# Variants of a nanobody against AhpD

The target is the alkyl hydroperoxide reductase AhpD from Desulfovibrionales.

Target sequence: MEPAEKATELFRQMNKNRRDVFKAYQSFTSSIKKGSSIEDKYQSLILIACSILSQCDMCISLHVQNAATHGATKDEIIDAGLLAVAMGGSPRMMYMRHIYEEVDKLFD

Starting nanobody, numbered sequentially along its chain: EVQLVESGGGLVQPGRSLTLSCAASGFTFYDNRSGWYRQAPGKQRELVAAIYKDNIFYADSVKGRFTISRDNAKNSIYLQMNSLRPEDTALYYCAASEFEGWFLYWGQGTQVTVSS

Computed backbone of the complex, before any changes:
Amino acid sequence: MEPAEKATELFRQMNKNRRDVFKAYQSFTSSIKKGSSIEDKYQSLILIACSILSQCDMCISLHVQNAATHGATKDEIIDAGLLAVAMGGSPRMMYMRHIYEEVDKLFD
Amino acid sequence: EVQLVESGGGLVQPGRSLTLSCAASGFTFYDNRSGWYRQAPGKQRELVAAIYKDNIFYADSVKGRFTISRDNAKNSIYLQMNSLRPEDTALYYCAASEFEGWFLYWGQGTQVTVSS
């Protein structure tokens, strides 16, 4: 099962059996984005870097797709991940493989 | 309960066209990110096209051949697939998110087969 699909199944389960908690989380994250002075493209690129630093493969897959849908280029996506590697070193560099896997599906 | 139902798949010859439809119940498409994904046998699921507000994205492999659209009155999204190739053979999924980037809802998929 793909990382993004695993995240979707988790959220479906939470929406079913812990709906109040899940809806509160939705409201919280929506408020952060709605009030942001950072455009959607750059929010997505920042979240790619955060995902690499957090070593979250599901988060990486999701935010790479989001960045692409907001107009980010393949190079911008790769470079966002590399900024996280500059901070986190070789353990974070290993997670760049997830970025390359996702960009290969989205871009030629 | 949210449901997404795809239709319009089938067997077609290379170079032909198909239109996929996805109707939603318990969910509205306007102001929400939605799109089409596909999964070929033995391959990973990949994003084909997405629509969010006024922004439309196409994967490079389908750009110029496929068109995504949204009809808010019918609460539906569509994928017009032109100049179909054998490489487009896949199970096509409608997907939608009420969170930016978090897909909560998936259809069951509609099969598109492109062969002679």

All structures here are computed rather than measured, so read every effect on binding as a prediction.

1. The binder's Phe57, in CDR2, rests against the target's Ala68, Thr69 and Leu106. How does leucine in place of Phe57 change affinity? It probably lowers it, so the starting design remains the baseline. The variant has no reliable pose to inspect, but leucine may cover this patch less well than a flat ring.

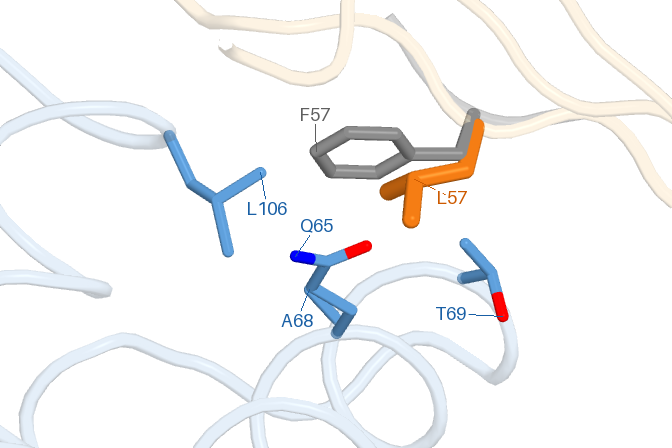
Leucine in place of Phe57, laid onto the baseline's pose near target Gln65, Ala68, Thr69 and Leu106, with the old side chain gray, the new one orange and target residues blue. Each close-up shows one of several predicted models, with close polar atoms joined by dashes; the description keeps to bonds found in a majority of the models.

2. In the binder's CDR3, Glu100 forms a salt bridge with target Lys33 and lies near target Asp40, while Leu104 touches target Phe11 and Phe22. Is a variant with isoleucine in place of Glu100 and phenylalanine in place of Leu104 better, worse or tied? Worse, by prediction. Its placement is uncertain. Isoleucine cannot form the salt bridge, but neither edit can be blamed alone.

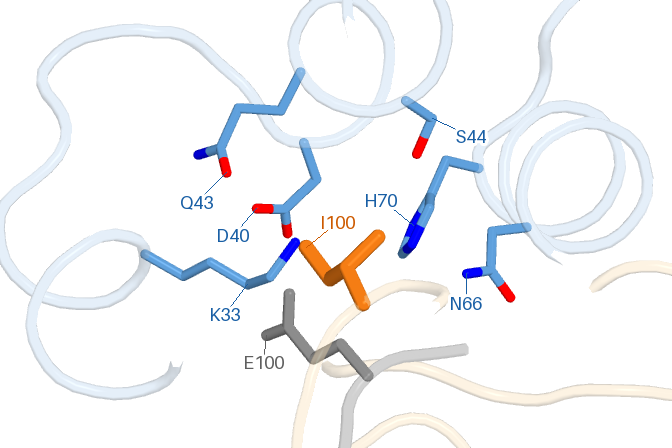
Isoleucine in place of Glu100, with target Lys33, Asp40, Asn66 and His70.

3. Is asparagine in place of Phe57, the binder's contact with target Ala68, Thr69 and Leu106, likely to gain or lose affinity? It is likely to lose affinity. No dependable pose emerges, though a small polar amide seems a poor match for the methyl groups of these target residues.

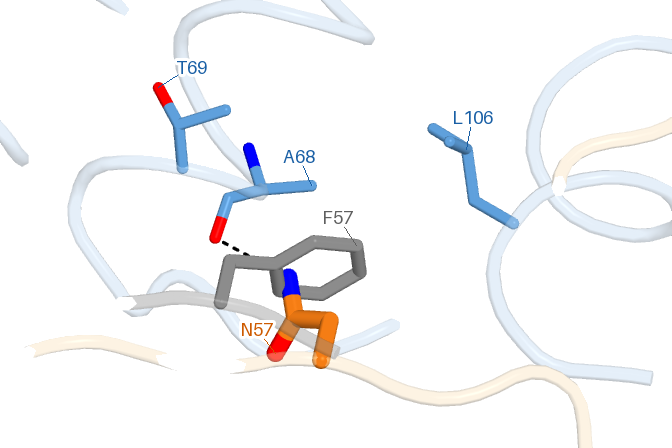
Asparagine in place of Phe57, with target Ala68, Thr69 and Leu106.

4. Isoleucine in place of Phe57 offers target Ala68, Thr69 and Leu106 a branched hydrocarbon instead of a ring. Is this likely to harm binding? Yes, harm is predicted. The new contacts are uncertain, but the result suggests, as with leucine, that hydrophobicity alone is insufficient here.

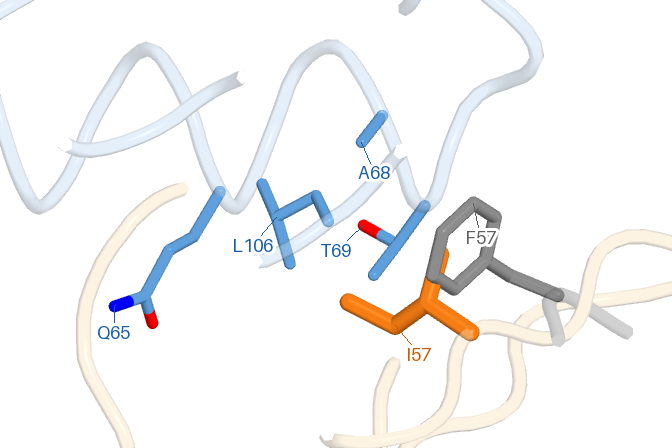
Isoleucine in place of Phe57, with target Gln65, Ala68, Thr69 and Leu106.

5. Tyrosine in place of Phe57 adds a hydroxyl to the ring that meets target Ala68, Thr69 and Leu106. How should this variant rank against the baseline? Below it in predicted binding. It cannot be placed reliably. Perhaps the hydroxyl lacks room, or would be buried without a hydrogen-bond partner.

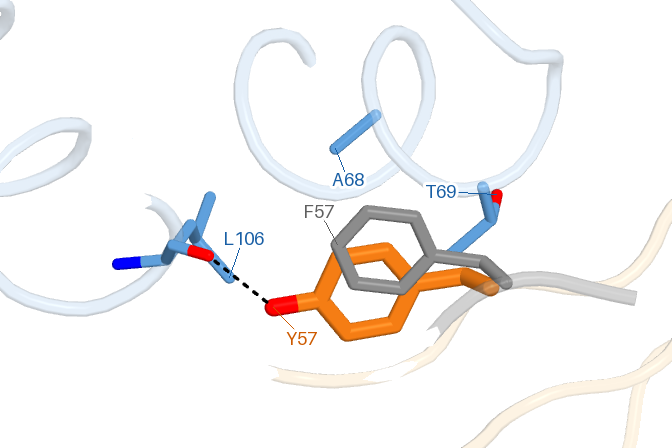
Tyrosine in place of Phe57, with target Ala68, Thr69 and Leu106.

6. What happens to affinity with glutamate in place of Phe57, beside target Ala68, Thr69 and Leu106? It probably falls, and Phe57 stays. The pose is unresolved, but stripping water from a carboxylate to set it against a largely nonpolar patch would plausibly be costly.

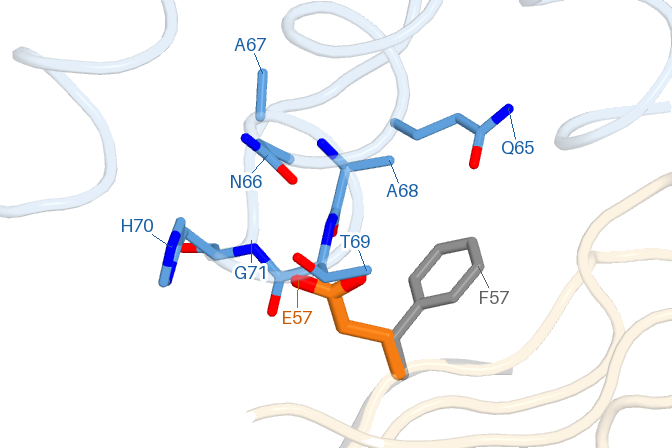
Glutamate in place of Phe57, laid onto the baseline's pose near target Gln65, Ala68, Thr69 and His70.

7. The binder's Glu100 lies against target Lys33 and pairs with its charge, close to the negative target Asp40. Does aspartate in place of Glu100 come out better, worse or tied? It is predicted to be better and becomes the baseline. Asp100 keeps the salt bridge and remains near Asp40, while binder Tyr105 gains a hydrogen bond to target Lys23. The shorter side chain may let the loop settle more favorably.

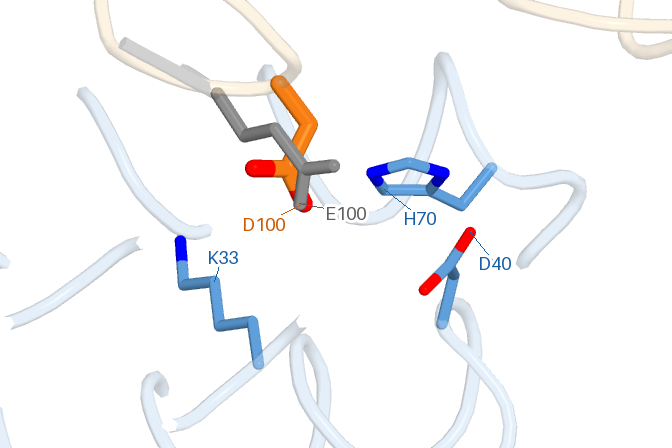
Aspartate in place of Glu100, with target Lys33, Asp40 and His70.

8. The binder's Trp102, in CDR3, sits against target Phe11, Leu62 and His63. Would leucine in place of Trp102 gain or lose affinity? A loss is expected. Leu102 still meets Leu62 but otherwise touches target Ala4 and Ala7. In the binder's framework, Gln44 loses its hydrogen bond to target Lys105, and Asp60 loses those to the backbone of target Leu106 and Asp108. Removing the aromatic side chain may shift how the whole nanobody sits.

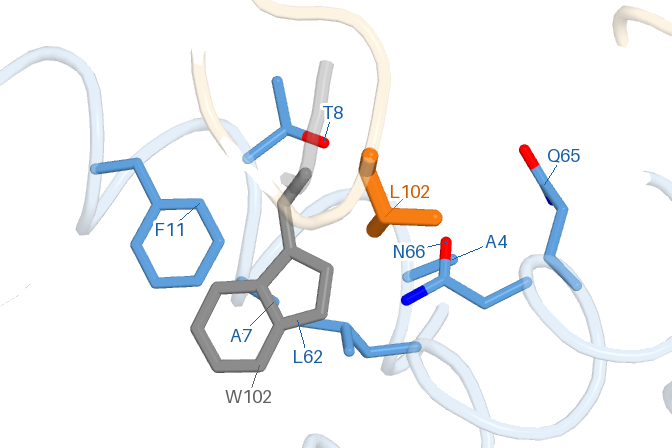
Leucine in place of Trp102, with target Ala4, Ala7, Phe11 and Leu62.

9. The binder's Asp100 pairs with target Lys33 near target Asp40. Is tyrosine in place of Asp100 likely to be harmful? Yes, the predicted harm is large. There is no trustworthy pose, but losing the charge and adding a bulky ring could both disturb this polar site.

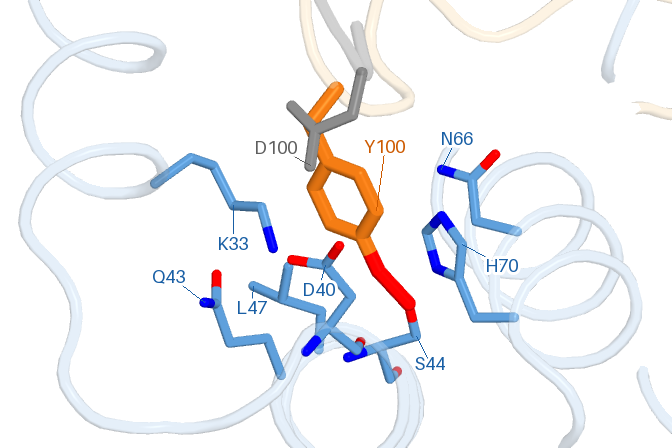
Tyrosine in place of Asp100, with target Lys33, Asp40, Asn66 and His70.

10. The binder's Tyr105, in CDR3, hydrogen-bonds to target Lys23. Where does glutamate in place of Tyr105 rank against the baseline? Far below it in predicted binding. With no reliable pose, contacts cannot explain the drop, although the loop in its present form may depend on that tyrosine.

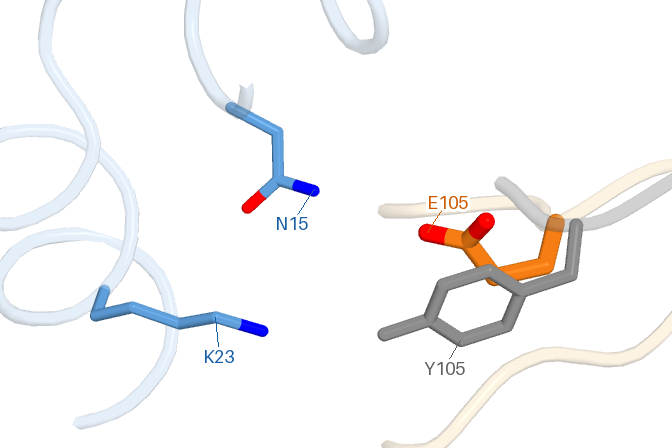
Glutamate in place of Tyr105, with target Asn15 and Lys23.

11. The binder's Phe57 now touches target Ala68, Thr69, Leu106 and Phe107, and its Trp102 touches target Phe11, Leu62 and His63. How do valine in place of Phe57 and phenylalanine in place of Trp102 change affinity? They probably lower it sharply, and the pose is uncertain. Earlier results at position 57 make valine a suspect, but this variant does not separate the edits.

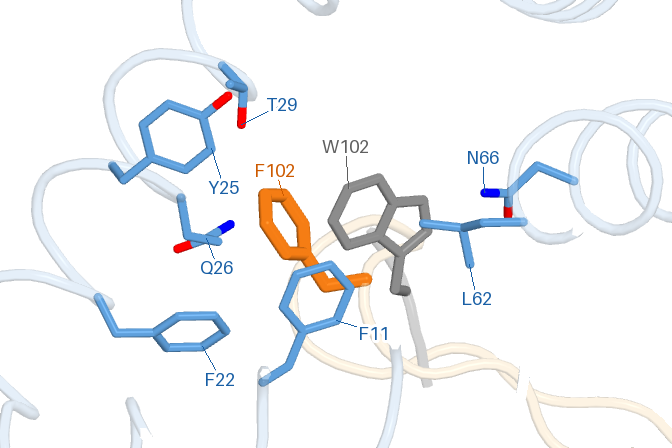
Phenylalanine in place of Trp102, with target Phe11, Phe22, Leu62 and Asn66.

12. The binder's Trp102 meets target Phe11, Leu62 and His63, and its Leu104 meets target Phe11, Asn15 and Phe22. Is phenylalanine in place of Trp102, with tyrosine in place of Leu104, better, worse or tied? Better, by prediction, and both edits enter the baseline. Phe102 touches target Phe11 and Leu62, while Tyr104 lies against target Asn15, Phe22 and Lys23. Binder Phe99 gains contact with target Ser27 and Ser30, and binder Tyr105 hydrogen-bonds to target Arg19. Binder Ala50 and Tyr52 lose touch with target Thr69 and His70, respectively. The new rings may fit these helices better, though the credit belongs to the pair.

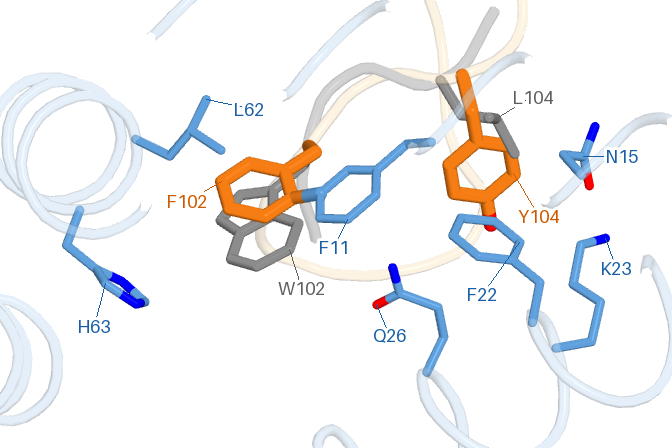
Phenylalanine in place of Trp102 and tyrosine in place of Leu104, with target Phe11, Asn15, Phe22, Lys23 and Leu62.

13. The binder's Phe99, in CDR3, lies along target Gln26, Ser27 and Ser30. Is methionine in place of Phe99 likely to gain or lose affinity? It is likely to lose a great deal. Met99 touches only Gln26. Binder Tyr104 gains a hydrogen bond to that glutamine but leaves target Asn15 and Lys23, and binder Tyr105 loses its bond to target Arg19. Methionine seems to give up contact without supplying a strong polar interaction of its own.

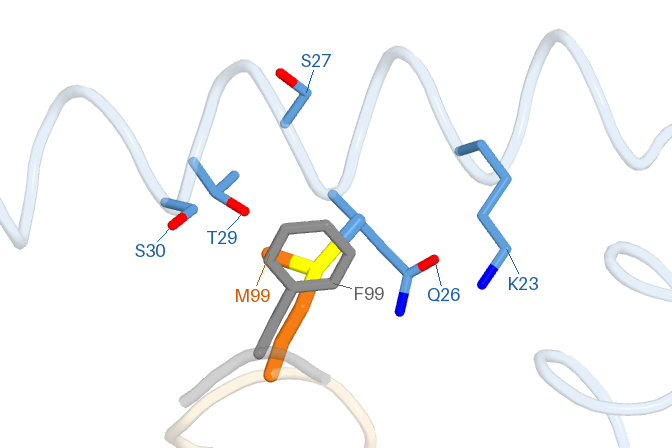
Methionine in place of Phe99, with target Gln26, Ser27 and Ser30.

14. Would aspartate in place of Phe99, the ring against target Gln26, Ser27 and Ser30, harm binding? No, it is predicted to help and joins the baseline. Asp99 hydrogen-bonds to Ser30 and forms a salt bridge with target Lys34. Binder Phe102 adds contact with target His63 and Asn66. Binder Tyr104 trades target Asn15 and Lys23 for Gln26, and binder Tyr105 loses its bond to target Arg19. Methionine incurs the same losses at those neighbors, which suggests that aspartate's polar partners help make the difference.

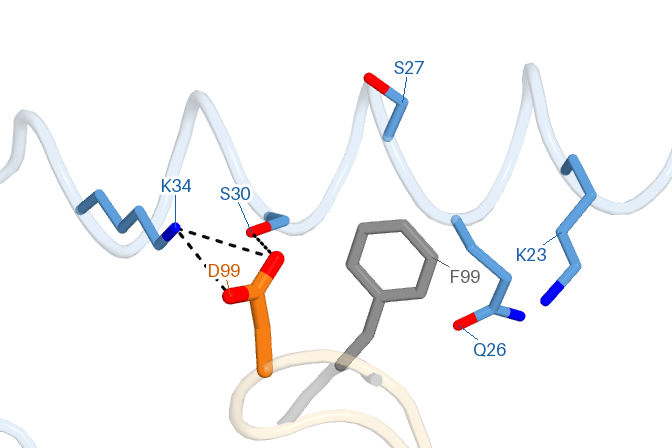
Aspartate in place of Phe99, with target Gln26, Ser27, Ser30 and Lys34.

15. Histidine in place of Phe57 changes the ring that covers target Ala68, Thr69 and Leu106. How should this variant rank? Far below the baseline in predicted binding. Its placement is unreliable, but imidazole may be too small and polar for this patch.

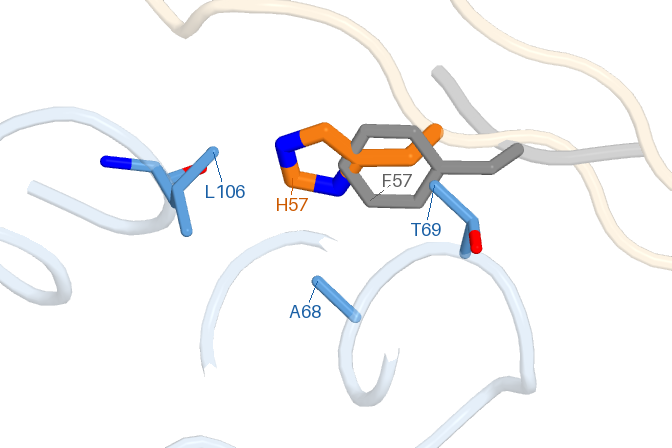
Histidine in place of Phe57, with target Ala68, Thr69 and Leu106.

16. The binder's Asp100, still near target Asp40, now hydrogen-bonds to target His70, and its Phe103 only grazes target Thr8 and Phe11. What do asparagine in place of Asp100 and methionine in place of Phe103 do to affinity? They probably reduce it greatly. Asn100 touches target Lys33, with a backbone hydrogen bond, and Met103 just brushes Phe11. Binder Tyr105 gains contact with target Asn15, but binder Asp99 loses its salt bridge to target Lys34. That loss may matter, and either edit could cause it.

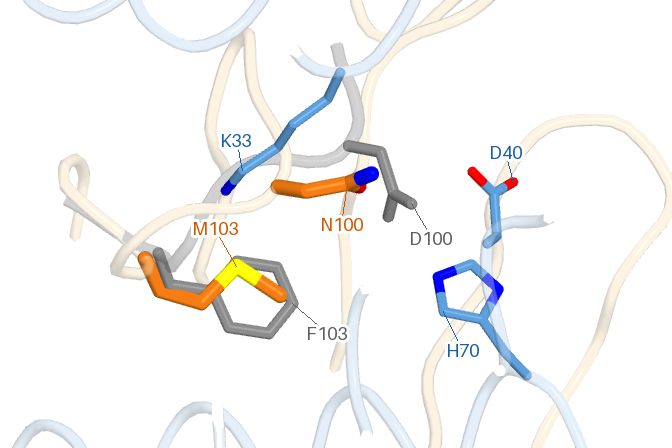
The variant with asparagine in place of Asp100 and methionine in place of Phe103, with the baseline laid onto its pose near target Lys33, Asp40 and His70.

17. The binder's Arg33, in CDR1, hydrogen-bonds to target Thr69, and its Phe102 contacts target Phe11, Leu62, His63 and Asn66. Is histidine in place of Arg33, with tyrosine in place of Phe102, better, worse or tied? Much worse, by prediction. His33 rests on target His70, and Tyr102 keeps only Phe11 and Leu62. Binder Leu47 and Gly101 gain contacts with target Gln65 and Asn66, respectively. However, binder Asp60 loses its backbone bond with target Leu106, and binder Asp99 loses its bond to target Ser30 and its close fit against target Lys34. Either edit, or both, may unsettle the wider interface.

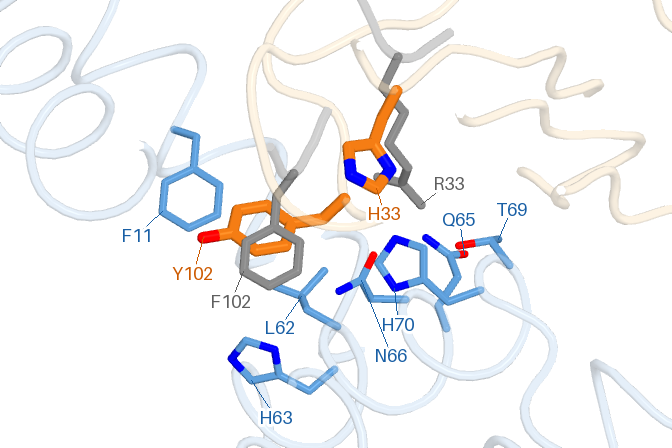
Histidine in place of Arg33 and tyrosine in place of Phe102, with target Phe11, Leu62, Thr69 and His70.

18. In the current baseline, binder Tyr105 hydrogen-bonds to target Lys23. Is glutamate in place of Tyr105 likely to gain or lose affinity here? It is likely to gain, and the edit is kept. Glu105 forms a salt bridge with target Arg19 and a hydrogen bond to target Asn15, which binder Tyr104 also touches again. The same edit fares very poorly in variant 10, before Asp99, Phe102 and Tyr104 are present. Those changes may position the loop so that glutamate can reach its partners.

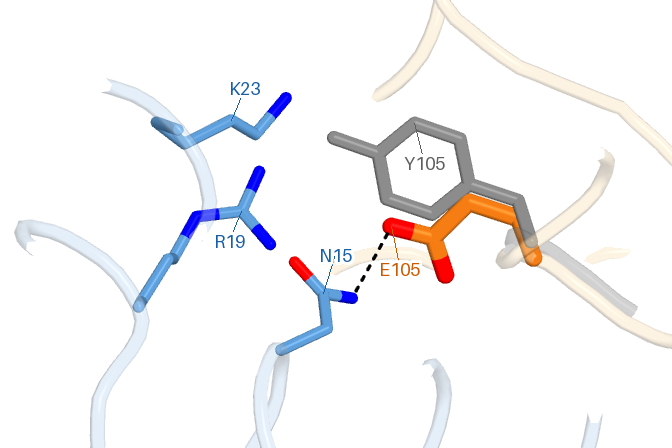
Glutamate in place of Tyr105, with target Asn15, Arg19 and Lys23.

19. The binder's Phe57 covers target Ala68, Thr69 and Leu106, and its Asp100 bonds to target His70 near target Asp40. Are methionine in place of Phe57 and asparagine in place of Asp100 likely to harm binding? Yes, severe harm is predicted, and the baseline stands. Met57 makes only glancing contact with Leu106, while Asn100 touches and hydrogen-bonds to target Asn66. The binder's Tyr37, Glu46 and Leu47 lose their respective contacts with target Gln65, Lys105 and Leu106. The framework seems to loosen, though the effects of the two edits cannot be separated.

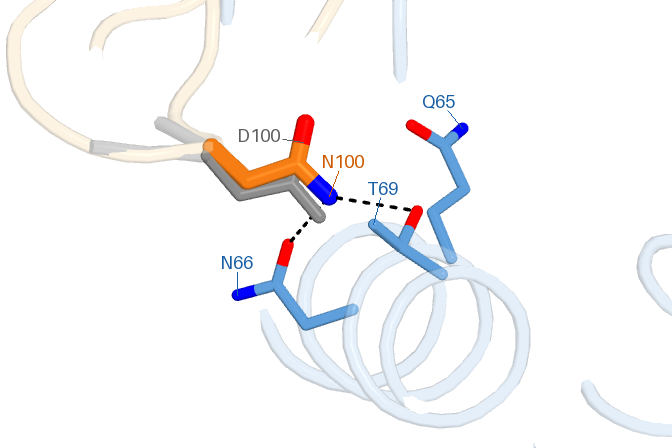
Asparagine in place of Asp100, with the baseline laid onto the new pose near target Gln65, Asn66 and Thr69.

The best design is variant 18, which carries Asp99, Asp100, Phe102, Tyr104 and Glu105. It is predicted to bind far better than the start, and its interface is modelled with confidence.

Final nanobody sequence: EVQLVESGGGLVQPGRSLTLSCAASGFTFYDNRSGWYRQAPGKQRELVAAIYKDNIFYADSVKGRFTISRDNAKNSIYLQMNSLRPEDTALYYCAASEDDGFFYEWGQGTQVTVSS

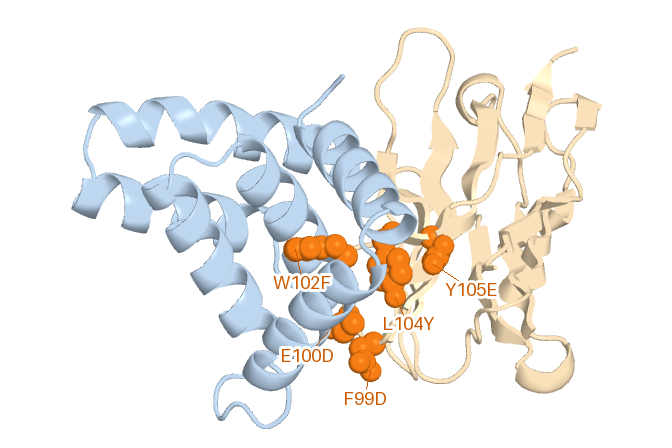
The whole final complex, with the target pale blue, the binder pale orange and side chains that differ from the start as orange spheres.

Against this target, the predictions favor aromatic side chains on the nonpolar patches. Binder position 57 prefers phenylalanine to every replacement tried against target Ala68, Thr69 and Leu106. Binder Phe102 and Tyr104, favored as a pair, cover the surface around target Phe11, Phe22 and Leu62.

Around those rings, the predictions favor acidic CDR3 residues with specific partners. The binder's Asp99, Asp100 and Glu105 meet target Lys34, His70 and Arg19, respectively, while its unedited Glu98 pairs with target Lys23. The binder's framework contacts also appear worth preserving, including Tyr37 with target Gln65, and Leu47 and Asp60 with the target's C-terminal end.

In the binder, the predictions argue against replacing Phe57, and against methionine at 99, tyrosine at 100 or leucine at 102. Every variant lacking an acid at 100 ranks lower, though most carry another edit. Glutamate at 105 is favored only after the neighboring loop has changed, so judge each charge together with the residues that position it.